Side-chain recognition between a helical minibinder and the toxin RelE

The site on RelE, an addiction module toxin from the TACK group, posed a problem of mixed chemistry: a 67-residue minibinder had to cover aromatic and aliphatic side chains interspersed with charges and exposed backbone. All structures and binding outcomes here were computed, and none was measured in an experiment.

Target sequence: MTFSKDKKGPSWISMRLFKVIVHRKVFKELSGLSPETKKRITEALKEMETNPFTGDIRPVKGLKGVFRRRVGDYGIFFTVLFEENNVVILYISHISRA

Starting binder sequence: DENEETKEMYENIFEMTKDEYEKIKNNPEKRKKFIKMIKIMFSGPGQLPGAAKFKKRILKEIFGIDD

Structure prediction before any mutation:
């Protein structure tokens, strides 16, 4: 199950390089969040269609090729499949404050 | 620190890029598309700090391109 995209833009600002893939289990978790949090995460996922390496991105230690994007109190964990131009969302979880 | 995290981030991306390139380096069409994707990924607004320098590094060290 994937997070579908229906836009292709020729301009730099609206260009989509990647399809963002959200598996059913992760999609269900996203739909269970507050409307405000869901909106912020959805906006971040849309930005990742253009460029997955924007915003507050950090590597996940011990996992080569896995990254975390922070959105408020949540982390979007993802990897990038260059061959297929896909951003695969692995899971979304609450980040405890340090 | 922030500088250490940014450095670690770029090294992770560099290694991912190198590994993918090794799979496709003998396919001219895939090589061309990959280079174009790299150029676009690090050229727009909202880039990580130092993205322009990192882009030049990838193009030169992995693809052999001096821009």
């Amino acid at each position: 199950m994937t997070f579908s995209k229906d836009k292709k833009g020729p301009s730099w600002i609206s260009m989509r390089l990647f399809k963002v893939i959200v598996h059913r289990k992760v999609f269900k978790e996203l739909s269970g969040l507050s409307p405000e949090t869901k909106k912020r995460i959805t906006e971040a996922l849309k930005e990742m269609e253009t460029n997955p390496f924007t915003g507050d991105i950090r590597p996940v230690k011990g996992l080569k090729g896995v990254f975390r994007r922070r959105v408020g109190d949540y982390g979007i964990f993802f990897t990038v499949l260059f061959e297929e131009n896909n951003v695969v969302i692995l899971y979304i979880s609450h980040i405890s404050r340090a | 620190d922030e500088n250490e995290e940014t450095k670690e981030m770029y090294e992770n991306i560099f290694e991912m890029t190198k590994d993918e390139y090794e799979k496709i380096k003998n396919n001219p069409e895939k090589r061309k598309k990959f280079i174009k994707m790299i150029k676009i990924m690090f050229s727009g607004p909202g880039q990580l700090p130092g993205a322009a320098k990192f882009k030049k590094r990838i193009l030169k060290e992995i693809f052999g391109i001096d821009d």

Each design was compared with the parent sequence, the best found up to that point, and its substitutions were discarded unless it became the new parent. Residues belong to the binder unless labelled as the target's.

(1) S43W replaced a loop serine just beyond helix 2 that had no steady target contact. The design ranked lower and gave no reliable binding pose. The indole may have been too bulky, although the contacts offered no explanation.

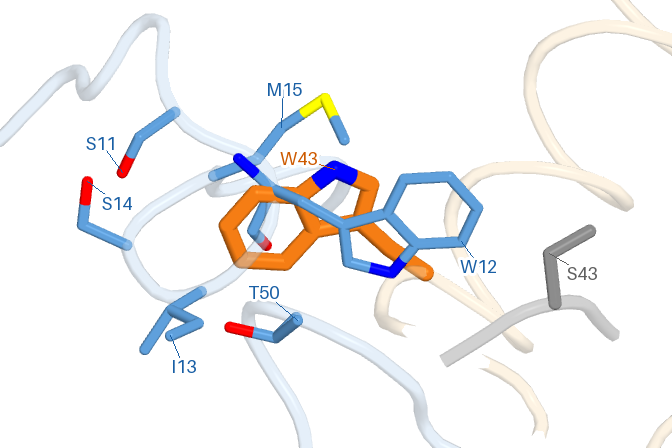
S43W overlaid on the parent pose near target W12, M15 and T50, with the old side chain gray, the new one orange and target residues blue. The close-ups each come from a single predicted structure, whose polar contacts are dashed; the text follows the consensus of the predictions, so the two can differ.

(2) E20Q altered a helix 1 glutamate that lay against target F82 and hydrogen-bonded to the backbone of target E83, close to that residue's negative charge. Predicted affinity increased greatly, and this became the parent sequence. Q20 kept the packing and hydrogen-bonded to the backbone of target V80 and F82. The amide probably relieved repulsion while supplying a donor that a carboxylate lacks.

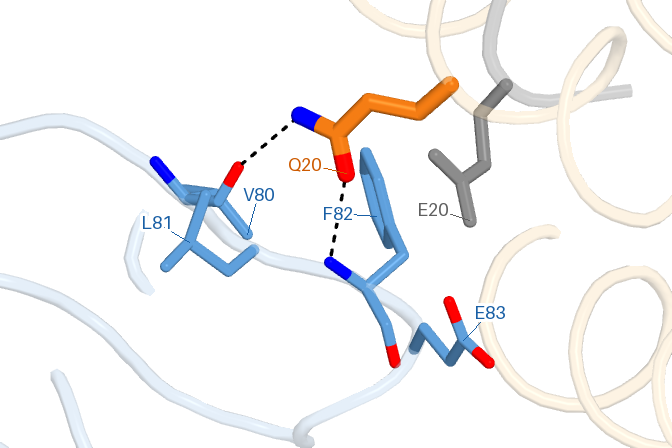
E20Q beside target V80, F82 and E83.

(3) F34Y/F42I changed two helix 2 phenylalanines, the first resting on target F82 and the second grazing target F53. The design ranked far lower, with no dependable pose. Either the added hydroxyl or the lost ring could have disturbed nonpolar packing.

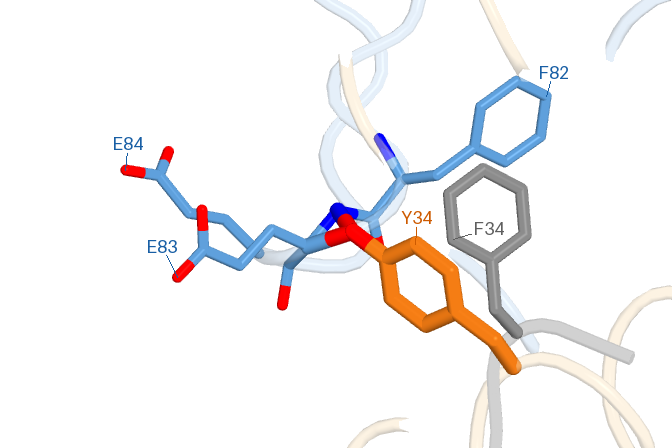
F34Y near target F82 and E83.

(4) N12E replaced a helix 1 asparagine that hydrogen-bonded to the backbone of target G65 and V66 and touched target F67. Predicted affinity was essentially unchanged. E12 lost the bond to target V66 but kept the other contacts and reached target P59, apparently an even trade.

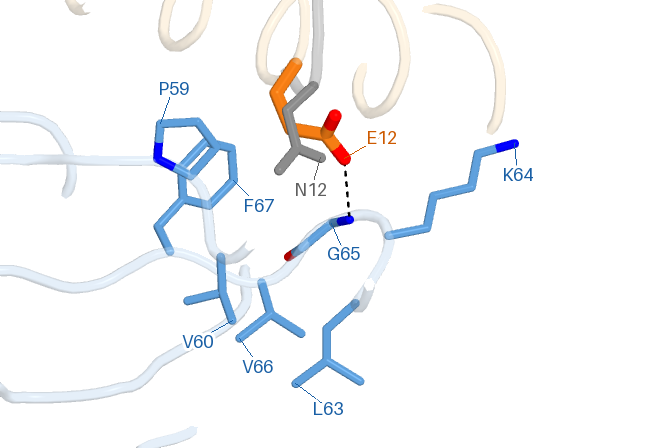
N12E near target P59, G65, V66 and F67.

(5) M9L/M41L exchanged two methionines: M9 in helix 1 touched target I57 and P59, and M41 in helix 2 touched target F18, N51, F53 and F82. The pair was predicted to improve binding and entered the parent sequence. L9 added target F67, while L41 gave up target F82 but kept a backbone hydrogen bond to target N51. Less flexible leucines may have been cheaper to immobilize, though neither was tried alone.

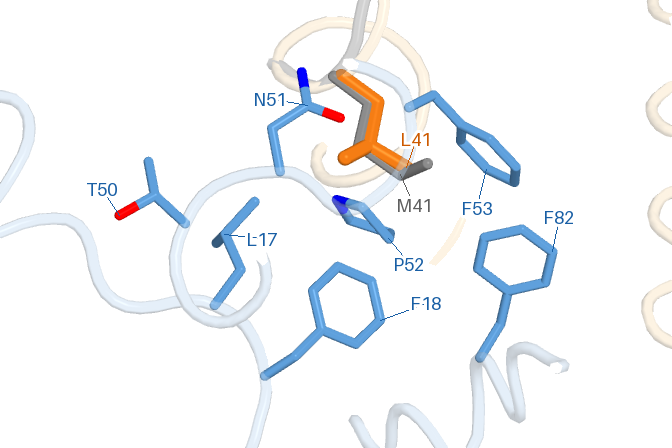
M41L among target F18, N51, F53 and F82.

(6) K33Q removed a helix 2 lysine that hydrogen-bonded to target N85. The design ranked about level with its parent. Q33 found no lasting partner, suggesting that this bond contributed little.

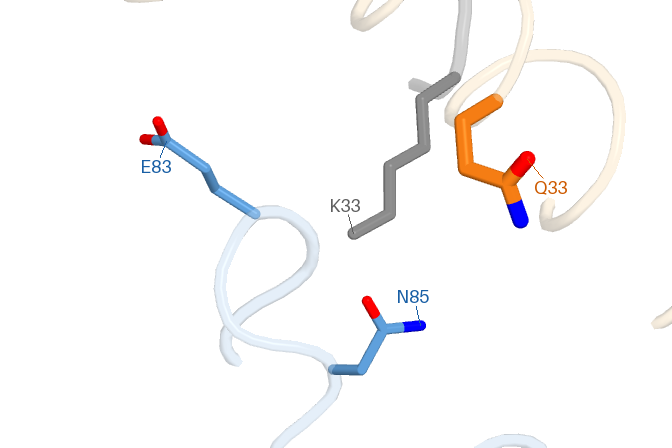
K33Q near target E83 and N85.

(7) L9V/T17L/K33E/L41M altered both new leucines, the lysine bonded to target N85, and a helix 1 threonine skimming target F82. Predicted affinity decreased. L17 and M41 packed against target F82, but V9 no longer reached target P59 or F67, E33 had no steady partner, and N12 lost its hydrogen bonds to the target backbone. The losses along helix 1 plausibly outweighed the added packing.

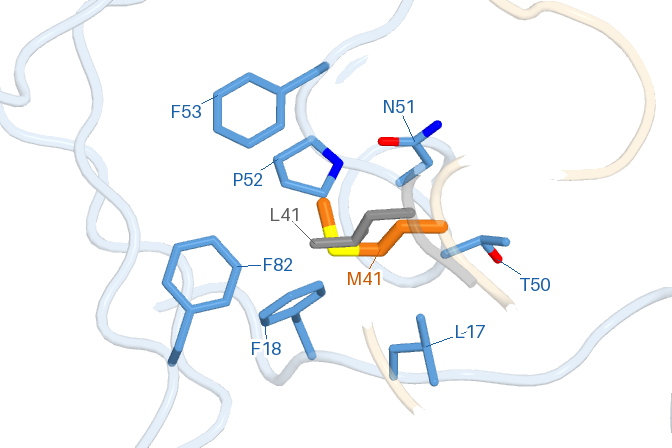
L41M beside target L17, F18, F53 and F82.

(8) N12D/K33R changed the asparagine then bonded to the backbone of target L63, G65 and V66, and the lysine that met target N85. The substitutions were predicted to impair binding severely, and no convincing pose emerged. Since glutamate was tolerated at 12, charge alone seemed an unlikely cause. Aspartate may have held its charge too near the target's carbonyls, but arginine could also have contributed.

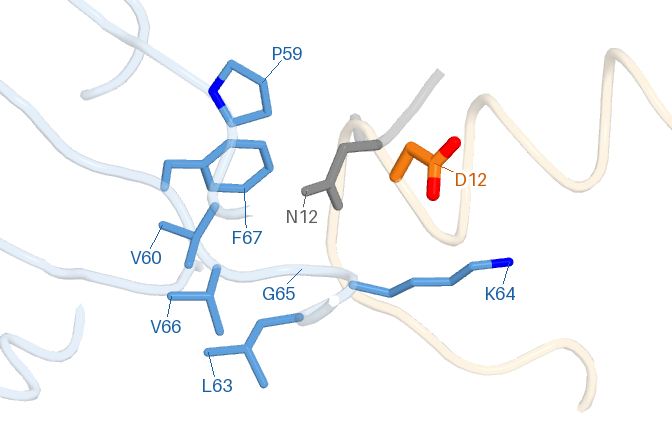
N12D overlaid on the parent pose near target L63, G65 and V66.

(9) K30L/F34P replaced two helix 2 residues, a lysine salt-bridged to target E83 and the phenylalanine on target F82. The design ranked lower. Both new residues touched the same partners, but the salt bridge vanished, and I38 and F42 lost their packing on the target. Proline, lacking a backbone NH, may have distorted the helix.

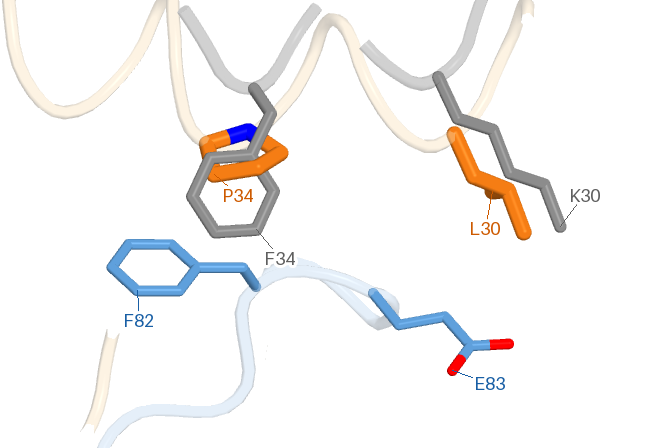
K30L/F34P beside target F82 and E83.

(10) E5Q/E8D/M16I/F42L involved three helix 1 positions: E5 lay against target R58, E8 brushed target P59 and K61, and M16 spanned target G65, F67, V80 and F82. In helix 2, F42 rested on target F53. Predicted affinity decreased sharply, with no credible pose. Branched isoleucine may have fitted methionine's space poorly, but the lost charge at 5 and lost ring at 42 were also suspects.

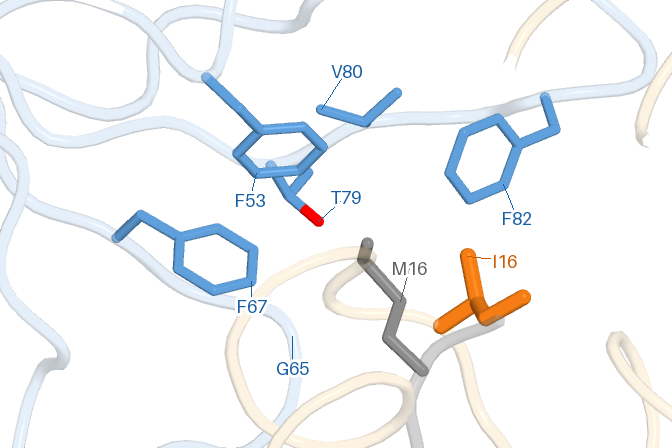
M16I overlaid on the parent pose among target G65, F67, V80 and F82.

(11) Q20E/L41V changed the glutamine bonded to the target backbone and the leucine on target F18, N51 and F53. The design ranked far lower and lacked a reliable pose. Reversing the second design's substitution probably restored repulsion from target E83, and valine may have been too short.

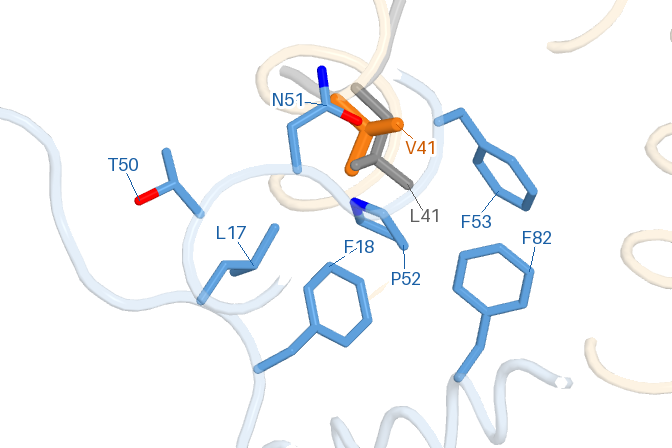
L41V near target F18, N51 and F53.

(12) N12E/Q20E/K33E/I40E put glutamate at both backbone-binding positions, at the partner of target N85, and at a helix 2 isoleucine on target L17. A large decrease in predicted affinity followed. E12 behaved as before, but E20 lost its hydrogen bonds and sat near the charge of target E83. E33 had no steady contact, and E40 only grazed target M15 and L17. Repulsion and lost nonpolar packing were the likely costs.

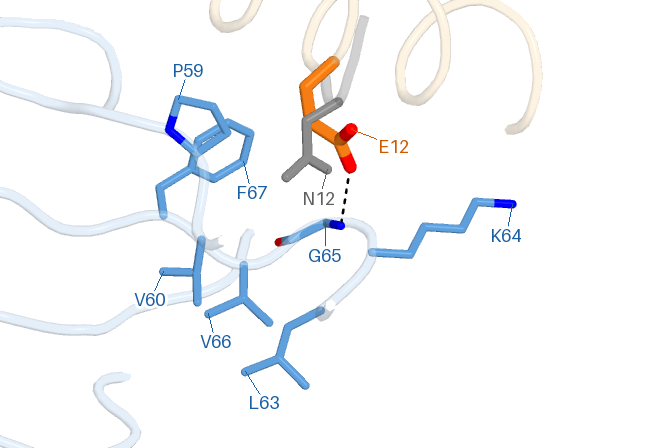
N12E beside target P59, G65 and F67.

(13) Q20H/L41M replaced the amide bonded to target V80 and F82 and the leucine on target F18 and F53. The pair was predicted to impair binding greatly. M41 kept similar contacts, whereas H20 packed on target F82 and E83 without the backbone bonds. This suggested that glutamine offered more than neutrality, although histidine's effect was not isolated.

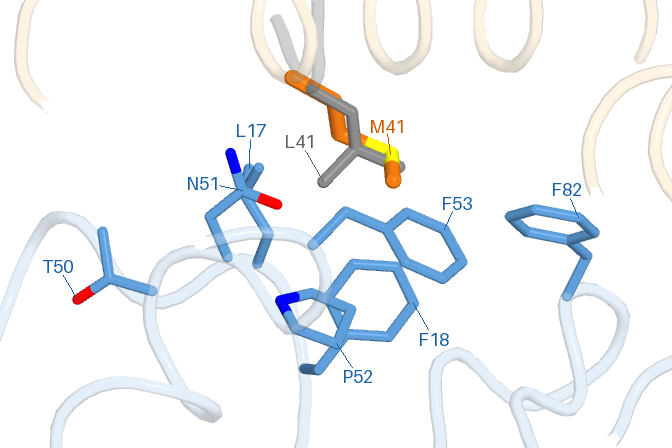
L41M near target F18, P52 and F53.

(14) E5M replaced the glutamate lying against target R58, early in helix 1. The design ranked far lower, and its pose was uncertain. E5 had formed a salt bridge with that arginine in the starting complex, so the loss of charge attraction was a reasonable explanation.

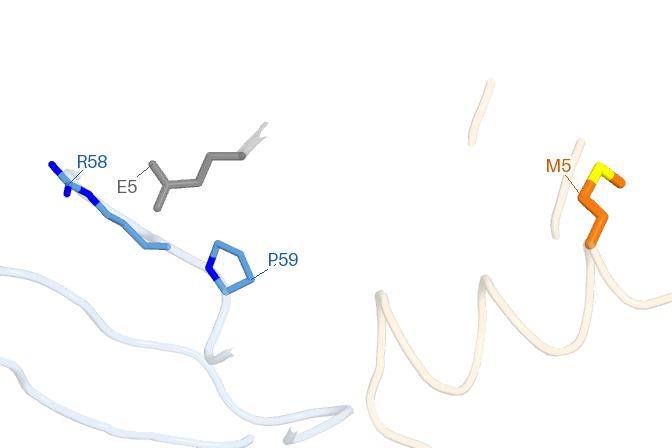
E5M overlaid on the parent pose near target R58 and P59.

(15) E8K/F34L/F42T/L48F altered a glutamate at the fringe of target P59 and K61, the ring on target F82, and F42 and loop residue L48, both on target F53. Predicted affinity decreased steeply. K8 stayed marginal, and L34 and F48 kept their partners, but T42 and L41 both lost contact with target F53. Thinner coverage of that ring may have been responsible.

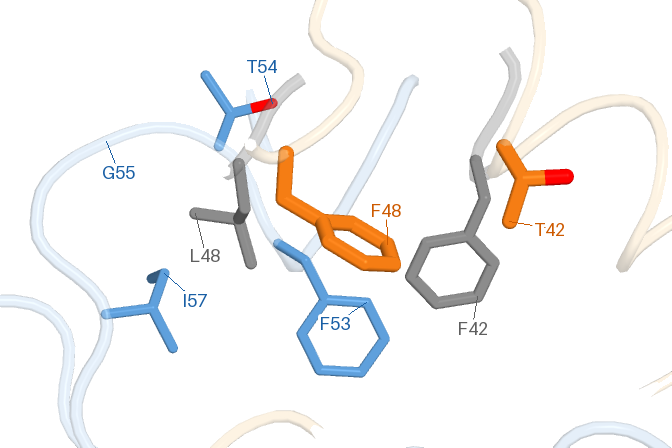
L48F/F42T near target F53, T54 and I57.

(16) T6I/L9I/N12E/D67Q changed the leucine on target I57, P59 and F67 and the backbone-binding asparagine, plus helix 1 residue T6 and terminal D67, neither in steady contact. The design ranked higher and became the parent sequence. I9 retained target I57 and P59, E12 packed on target P59 and F67 and bonded to the backbone of target G65, and I6 and Q67 stayed clear of the target. These contacts did not explain the gain.

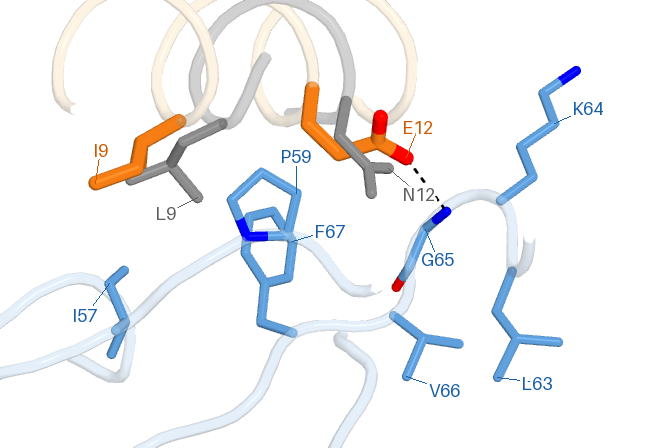
N12E/L9I beside target I57, P59, G65 and F67.

(17) F42I/P45I replaced the phenylalanine, now only brushing target F53, and a loop proline without steady contact. The substitutions were predicted to impair binding severely, leaving no trustworthy pose. Such sparse contacts could not account for this; the two residues may have supported the binder's own shape.

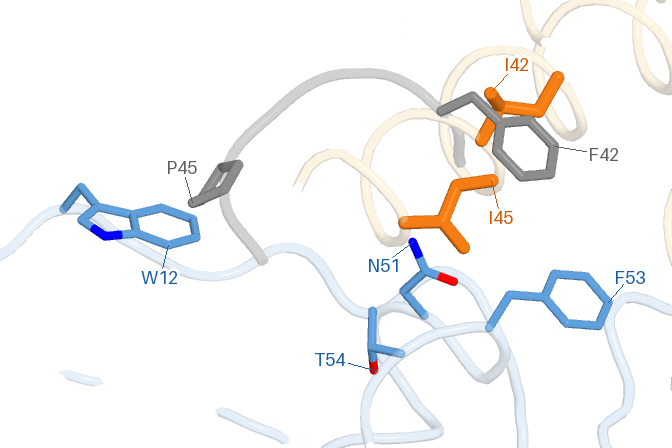
P45I/F42I overlaid on the parent pose near target W12, N51 and F53.

(18) Q20M/I24V/F34M/G46I changed the backbone-binding glutamine, a helix 1 isoleucine on target E83, the ring on target F82, and a loop glycine skimming target T54. The design ranked far lower, without a dependable pose. Methionine could not replace glutamine's hydrogen bonds, a plausible cause, though the other substitutions may have added to the loss.

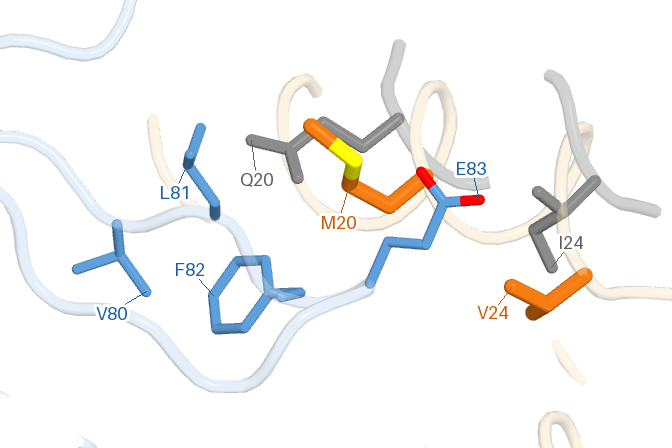
Q20M/I24V near target V80, F82 and E83.

The best design overall was the sixteenth, which carried T6I/M9I/N12E/E20Q/M41L/D67Q and ranked far higher than the start, with a confidently predicted interface.

Final binder sequence: DENEEIKEIYEEIFEMTKDQYEKIKNNPEKRKKFIKMIKILFSGPGQLPGAAKFKKRILKEIFGIDQ

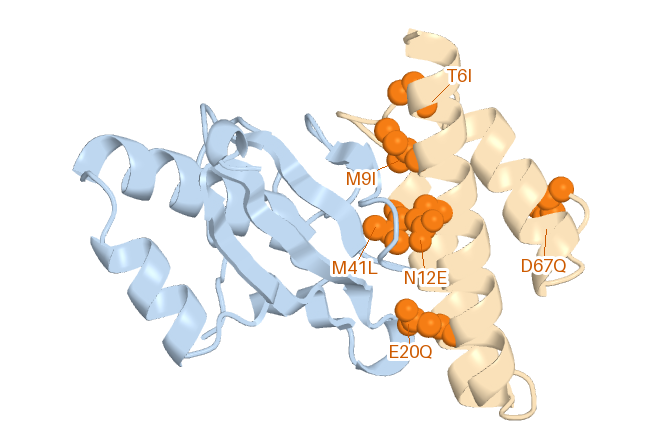
The final complex, with the target pale blue, the binder pale orange and side chains that differ from the start as orange spheres.

The predictions favored a nonpolar core with well-matched polar groups around it. In helix 1, isoleucine or leucine at 9 covered target I57 and P59, while I13 and M16 covered target F53, F67, V80 and F82. In helix 2, F34, M37, I40 and L41 supplied hydrophobic packing across target L17, F18, F53 and F82. The clearest polar preferences, each supported by a single substitution, were glutamine at 20, facing the target backbone near its E83, and glutamate at 5, facing target R58. D19 and K30 formed salt bridges with target K64 and E83. Position 12 accepted asparagine or glutamate, and the hydrogen bond from K33 appeared dispensable.

The predictions disfavored acid at 20, methionine at 5 and tryptophan at 43. Designs with valine at 9 or 41, aspartate at 12, isoleucine at 16, or any tested replacement of F34 or F42 also ranked lower, but each carried other substitutions, so those warnings remained tentative.